User: The target is a transposase from Alphaproteobacteria, with this sequence: MLRRLLAQRLAQIERQVARVEATMHALVASDAEPVARLDILVSIPGISIASATALLADMPELGAITGKEAAALAGLAPMSRQSGQWQGQERIQGGRRAVRQALFMPTLCAIQHKSAARAKFEDLVQAGKPRKVAVTAVMRKLIVLANALLRDRLKWAPEPA

The starting minibinder is: SDFEELQEKFEKALEKLKKLYEDDDDDDDDDNEDAKEEVLAEIFFSLLDAIDGFSPKAKQQVFQIFYSAVVRMPVGFEGIEEKLEEALEIIEDQ

The two are predicted to dock like this:
Amino acid sequence: MLRRLLAQRLAQIERQVARVEATMHALVASDAEPVARLDILVSIPGISIASATALLADMPELGAITGKEAAALAGLAPMSRQSGQWQGQERIQGGRRAVRQALFMPTLCAIQHKSAARAKFEDLVQAGKPRKVAVTAVMRKLIVLANALLRDRLKWAPEPA
Amino acid sequence: SDFEELQEKFEKALEKLKKLYEDDDDDDDDDNEDAKEEVLAEIFFSLLDAIDGFSPKAKQQVFQIFYSAVVRMPVGFEGIEEKLEEALEIIEDQ
Repeated sequence: MLRRLLAQRLAQIERQVARVEATMHALVASDAEPVARLDILVSIPGISIASATALLADMPELGAITGKEAAALAGLAPMSRQSGQWQGQERIQGGRRAVRQALFMPTLCAIQHKSAARAKFEDLVQAGKPRKVAVTAVMRKLIVLANALLRDRLKWAPEPA
Repeated sequence: SDFEELQEKFEKALEKLKKLYEDDDDDDDDDNEDAKEEVLAEIFFSLLDAIDGFSPKAKQQVFQIFYSAVVRMPVGFEGIEEKLEEALEIIEDQ
């Protein structure tokens, strides 16, 4: 019991340390851009400084890839894997997980508001999709939007009426 | 009756969440963290339905408290429970 509790806390600390280290590496590699990239992400409604920092730390390639690649790297499409696994895949799942975790609260905030995200969520649920699938679809749109804004170096703006 | 229904949903969800924190093993617990998020999403949707008729200010207050609970996910169950109980108190007073 004591060894298990210590291992749980170590794993939690290791995840936090890995996130901080990745943030530092992204900032060093990105020199003059880190503040500008952070400002772009925070401009998206529902994305806090903490969420934006985590996204840049856990997906430093964001803005330099396609929207499909961003969604795939965030783990927002199901992947079959269950047989013949080795410990090396743990790191891949952790990366997708960290990005998905960073998107969780922004996705709920987007659904909360009267928005295109809420309309999309409601359309999917009305079409018979589970709420988990609808949340994932909104989350996917959010990372695709973040990628496009970083690529184009644009802050978010509401669509004209 | 609507408040009692919401309170019952919260009690069940908090019980699920408490068990997930108690059963939190150290190895390959990505499924456990996903389950915690799923329970919090259930609570979110219960709130969204229950407070639909509230003023915009009251809705914002309730959701701010809910988001404070979400931020406490890596800290532990008790912080989440406190915030969700605070949210129920505000809803009851409406």

Every structure and binding effect discussed here is a computational prediction, not a measurement. What does the binder mutation Glu33Gln do?

Reply: Glu33Gln is expected to hurt. In the starting design, Glu33 sits in the binder's second helix and lies against the target's Arg97. Glutamine has a similar shape but no charge, and with it the model cannot place the binder reliably. Losing a negative charge beside the arginine may be the reason. The starting design remains the template, the best design so far and the one that receives the next mutation.

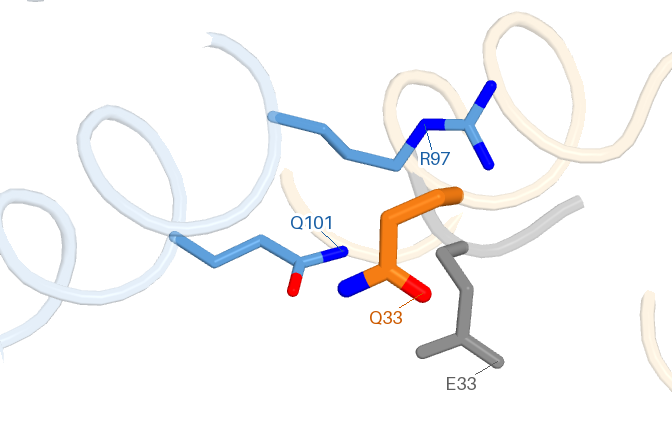
Glu33Gln near target Arg97 and Gln101, with the old side chain in gray, the new one in orange and the target's residues in blue. In every panel, a dashed line is a polar contact in that particular model; the text follows the consensus of the predictions, so the two can differ.

User: What about Phe45Val, further along that helix?

Reply: Phe45Val makes the design far less likely to bind, by the model. The binder's Phe45 rests against the target's Phe121, Arg131 and Val135, whereas the valine design has no dependable bound arrangement. Valine is hydrophobic too, but probably too short to cover that patch.

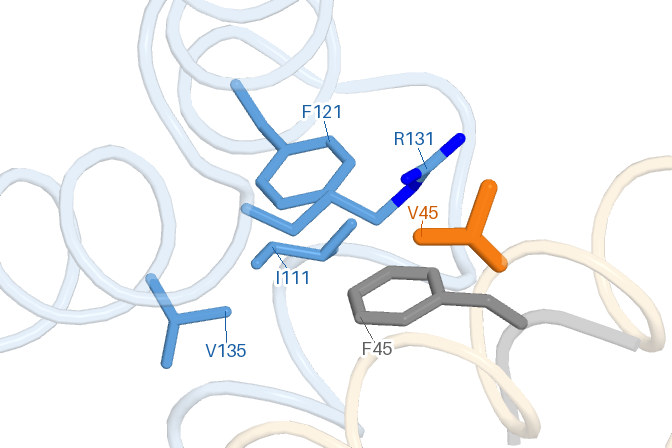
Phe45Val with target Ile111, Phe121, Arg131 and Val135.

User: How does Phe44Met, next door, fare?

Reply: Phe44Met is predicted to be very harmful. In the template, Phe44 meets Leu108, Ile111 and Gln112 on a target helix. With methionine, the binder's position becomes uncertain, which suggests that a slender, flexible chain cannot stand in for a broad, rigid ring.

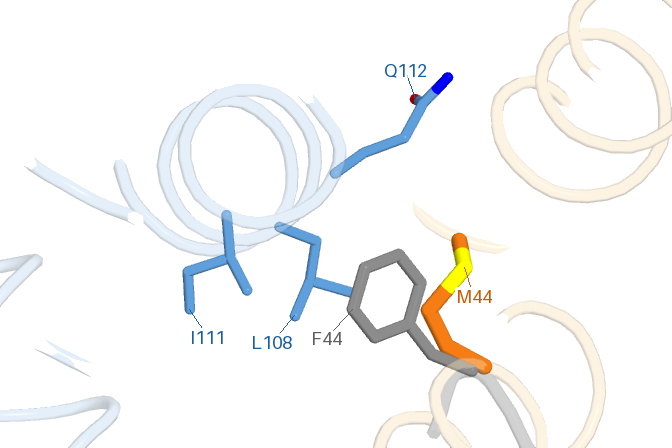
Phe44Met laid onto the earlier design's pose, with target Leu108, Ile111 and Gln112.

User: And Phe45Ile?

Reply: Phe45Ile is expected to hurt badly. The ring's contacts with target Phe121, Arg131 and Val135 give way to a complex that the model cannot settle. Isoleucine is larger than valine, but both branch close to the backbone and lack a flat face, so this site seems to need reach and shape as well as hydrophobicity.

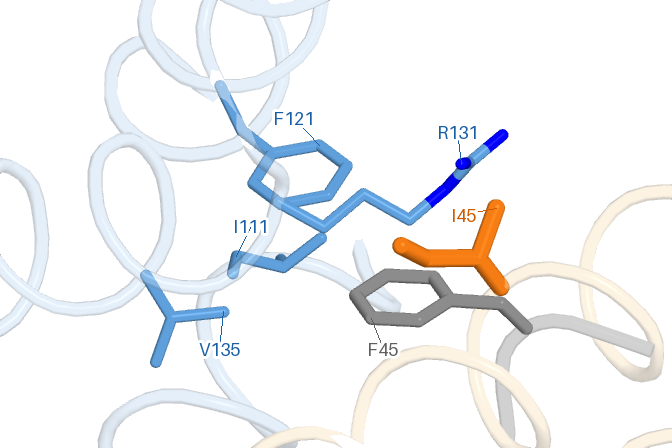
Phe45Ile with target Ile111, Phe121, Arg131 and Val135.

User: In the binder's third helix, what happens with Phe63Tyr?

Reply: With Phe63Tyr, the model finds binding much less likely. Phe63 leans on the target's Gln112, and although tyrosine adds only a hydroxyl, no trustworthy placement emerges. There may be no room or hydrogen-bond partner for that group, but the contacts do not show the cause.

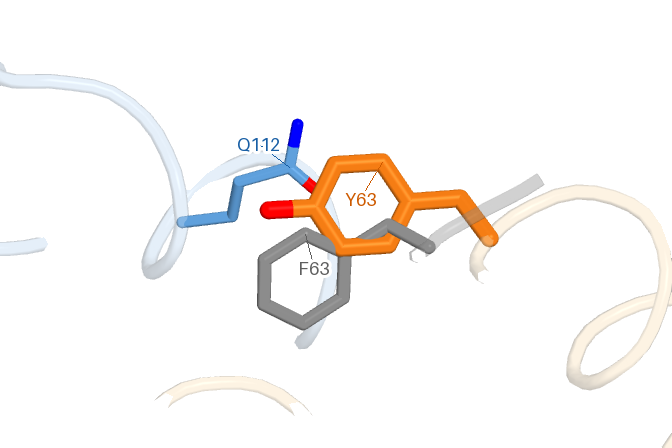
Phe63Tyr beside target Gln112.

User: What does Phe63Leu do there?

Reply: Phe63Leu is predicted to be harmful, though less so than tyrosine. The ring that lies against target Gln112 is gone, and the binder's docking is again unresolved. Leucine may preserve part of the ring's nonpolar bulk without matching its shape.

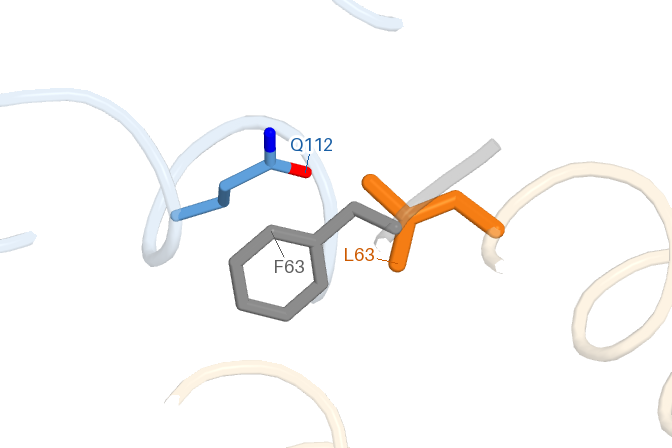
Phe63Leu beside target Gln112.

User: Back in the second helix, what about Phe44Leu?

Reply: Phe44Leu leaves the design far less likely to bind, by the model. Where phenylalanine spans target Leu108, Ile111 and Gln112, leucine yields no reliable interface. Together with methionine, this suggests that the size and flatness of the ring matter at position 44.

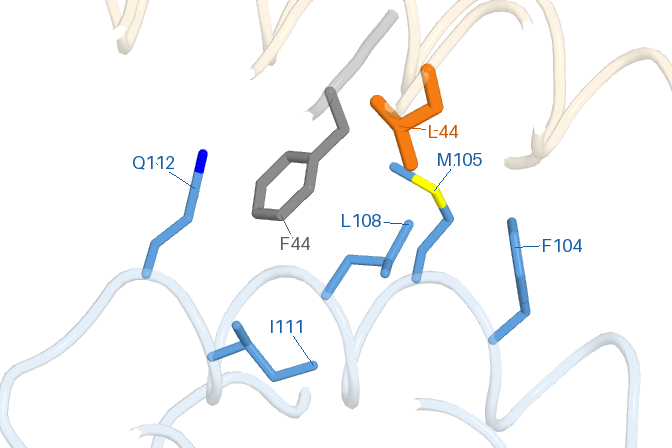
Phe44Leu with target Phe104, Met105, Leu108, Ile111 and Gln112.

User: How does Phe66Tyr come out?

Reply: Phe66Tyr is expected to hurt a great deal. Phe66, in the binder's third helix, touches the target's Leu108, while the tyrosine design cannot be positioned with any certainty. A plausible reading is that the site is snug and nonpolar, so an added hydroxyl would crowd it and have to shed its water.

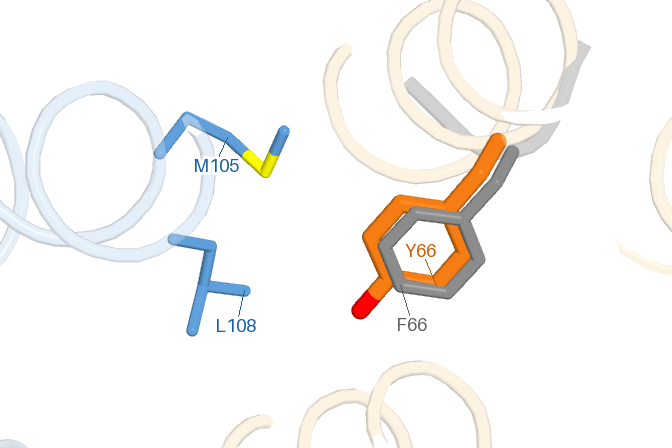
Phe66Tyr with target Met105 and Leu108.

User: And Phe63Asp?

Reply: Phe63Asp is predicted to be very harmful. A short, charged side chain replaces the ring against target Gln112, and the model finds no convincing way to dock the binder. Aspartate could in principle hydrogen-bond to glutamine, but it offers little nonpolar surface and is a poor helix former, and either could contribute.

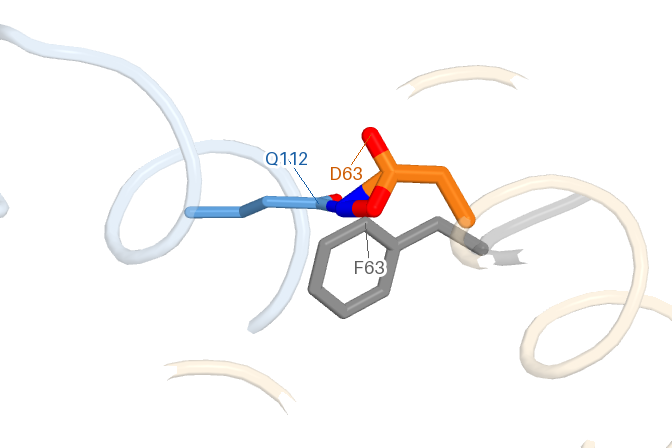
Phe63Asp beside target Gln112.

User: What is the effect of Asp26Glu, in the binder's acidic loop?

Reply: Asp26Glu is predicted to be harmless, with no real gain. Neither residue keeps a lasting contact with the target, and the charge is unchanged. Elsewhere, the salt bridge from binder Asp34 to target Arg100 disappears, so that pairing appears dispensable. The starting design is still the template.

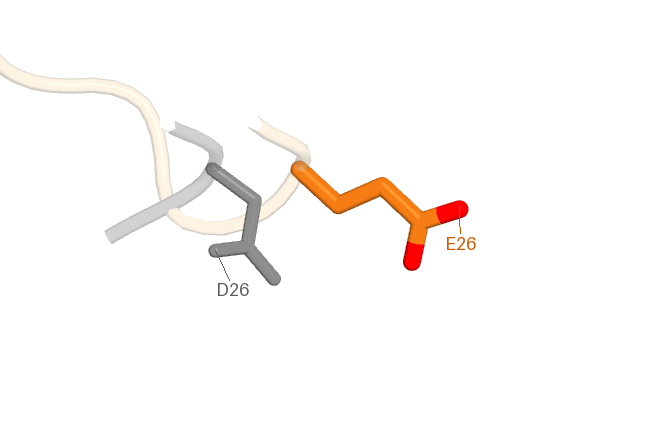
Asp26Glu with the old binder laid onto the new pose, and no target residue near enough to draw.

User: What about Ala41Met, in the second helix?

Reply: Ala41Met makes the design far more likely to bind, by the model. Alanine touches the target's Phe104, whereas methionine reaches Lys132 and Val135. Its long, nonpolar side chain suits both the valine and the hydrocarbon stem of the lysine. Since binder Phe45 also meets Val135, methionine probably extends that hydrophobic patch into space alanine cannot fill. This design becomes the template.

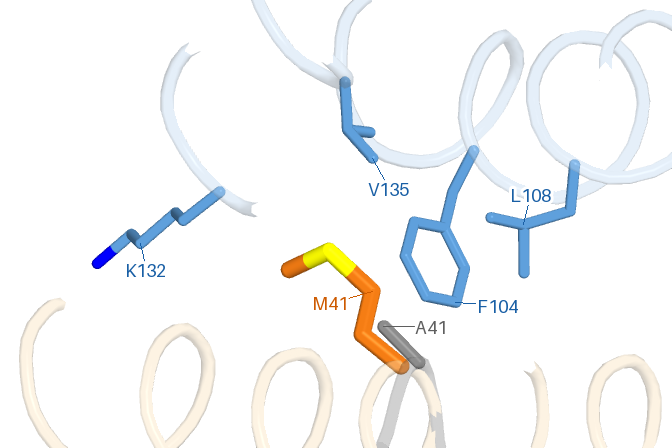
Ala41Met with target Phe104, Leu108, Lys132 and Val135.

User: On that template, what does Pro74Asp do?

Reply: Pro74Asp is expected neither to help nor to hurt. This third-helix position makes no consistent contact with the target as either proline or aspartate, which may be why such different side chains are tolerated. The template keeps Pro74.

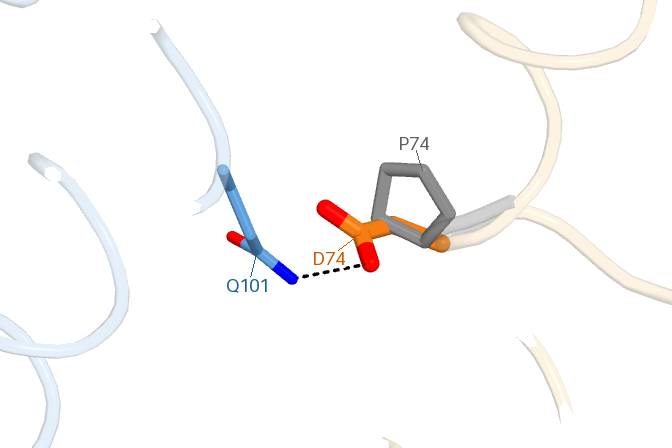
Pro74Asp with target Gln101.

User: How does Glu33Tyr fare?

Reply: Glu33Tyr is predicted to be helpful. In the current template, Glu33 only grazes the target's Gln101, but tyrosine settles against it. The gain comes despite the loss of a salt bridge between binder Asp30 and target Arg97.

Glutamine and tyrosine both remove the charge at position 33, so the ring's broader contact probably makes the difference, although the two mutations are made on different templates. The new template carries both Met41 and Tyr33.

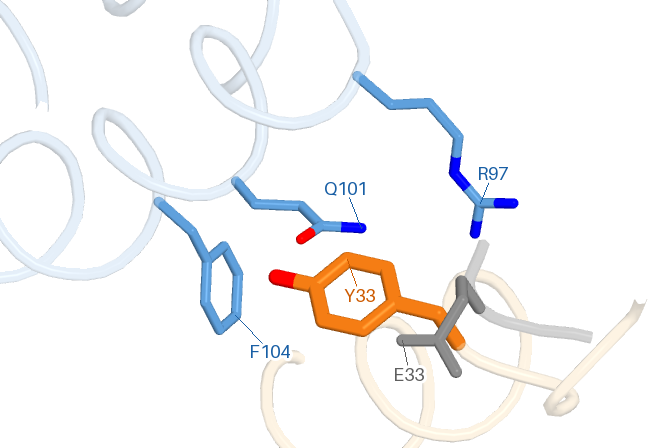
Glu33Tyr with target Arg97, Gln101 and Phe104.

User: What happens with Phe66Trp?

Reply: By the model, Phe66Trp makes binding much less likely. Tryptophan keeps the contact with target Leu108 and adds one with Phe104. However, binder Leu40 loses its hold on that same Phe104, and binder Phe44 parts from target Ile111. The larger ring seems to displace its neighbours, which agrees with the snug site suggested by tyrosine. Phe66 stays.

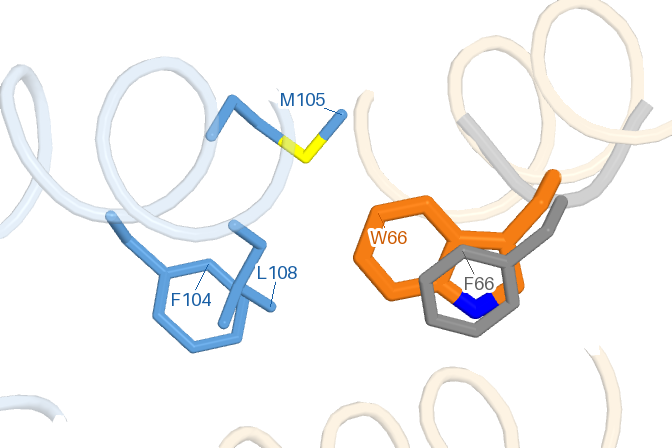
Phe66Trp with target Phe104, Met105 and Leu108.

User: And Phe63Ser?

Reply: Phe63Ser is expected to hurt. Serine forms a hydrogen bond to target Gln112 in place of the ring's contact, and binder Leu48 now touches Gln112 too. Meanwhile, binder Phe44 loses target Ile111, and the salt bridge from binder Asp49 to target Arg131 breaks. The new contacts apparently do not repay these losses, and the template keeps Phe63.

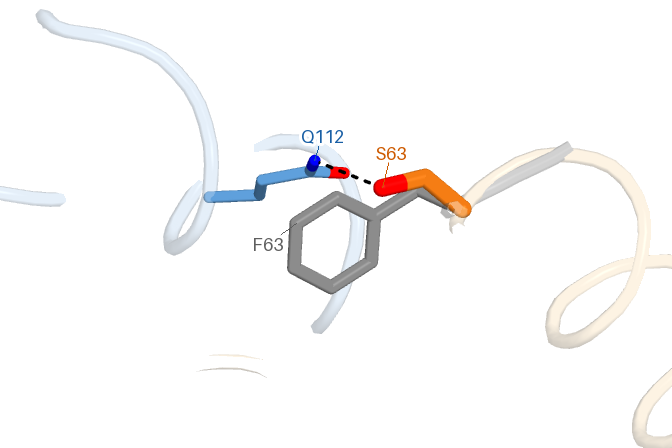
Phe63Ser beside target Gln112.

User: Which design is best overall?

Reply: The design with Ala41Met and Glu33Tyr is best. By the model, it is far more likely to bind than the starting design, and its interface is predicted with confidence. Its sequence is: SDFEELQEKFEKALEKLKKLYEDDDDDDDDDNYDAKEEVLMEIFFSLLDAIDGFSPKAKQQVFQIFYSAVVRMPVGFEGIEEKLEEALEIIEDQ

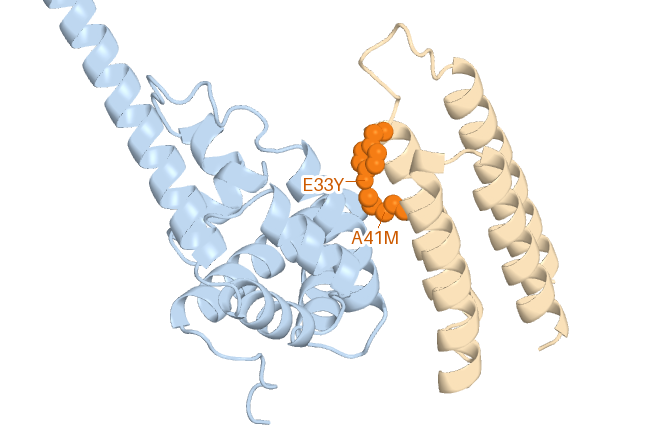
The whole final complex, with the target in pale blue, the binder in pale orange and the changed side chains, Tyr33 and Met41, as orange spheres.

User: What does this target want from a binder?

Reply: The predictions favor a largely hydrophobic face, built from the binder's second and third helices around four phenylalanines. Phe44 covers target Leu108, Ile111 and Gln112, and Phe45 covers target Phe121, Arg131 and Val135. Phe63 lies against target Gln112, and Phe66 against target Leu108. Beside these, the predictions favor a long, nonpolar side chain at position 41, where methionine reaches target Lys132 and Val135, and a ring at position 33, where tyrosine meets target Gln101.

Other contacts complete the modelled interface, though no mutation tests them directly. Binder Glu37, Leu40 and Val70 gather around target Phe104, while binder Tyr67, Val70 and Val71 meet target Met105. Tyr67 also touches target Cys109 and, like binder Gln60, hydrogen-bonds to target Gln112. Acidic binder residues pair with the target's basic ones: Asp31 and Asp34 with Arg97, Glu38 with Lys132, and Asp49 with Arg131.

The predictions argue against trading the rings at 44, 45 or 63 for aliphatic side chains, enlarging those at 63 or 66, putting a small polar or charged residue at 63, or simply neutralizing Glu33 to glutamine. The mutations at 26 and 74, which lack stable target contacts, make little difference. Overall, the predictions favor keeping the four phenylalanines and adding contact around them without dislodging them.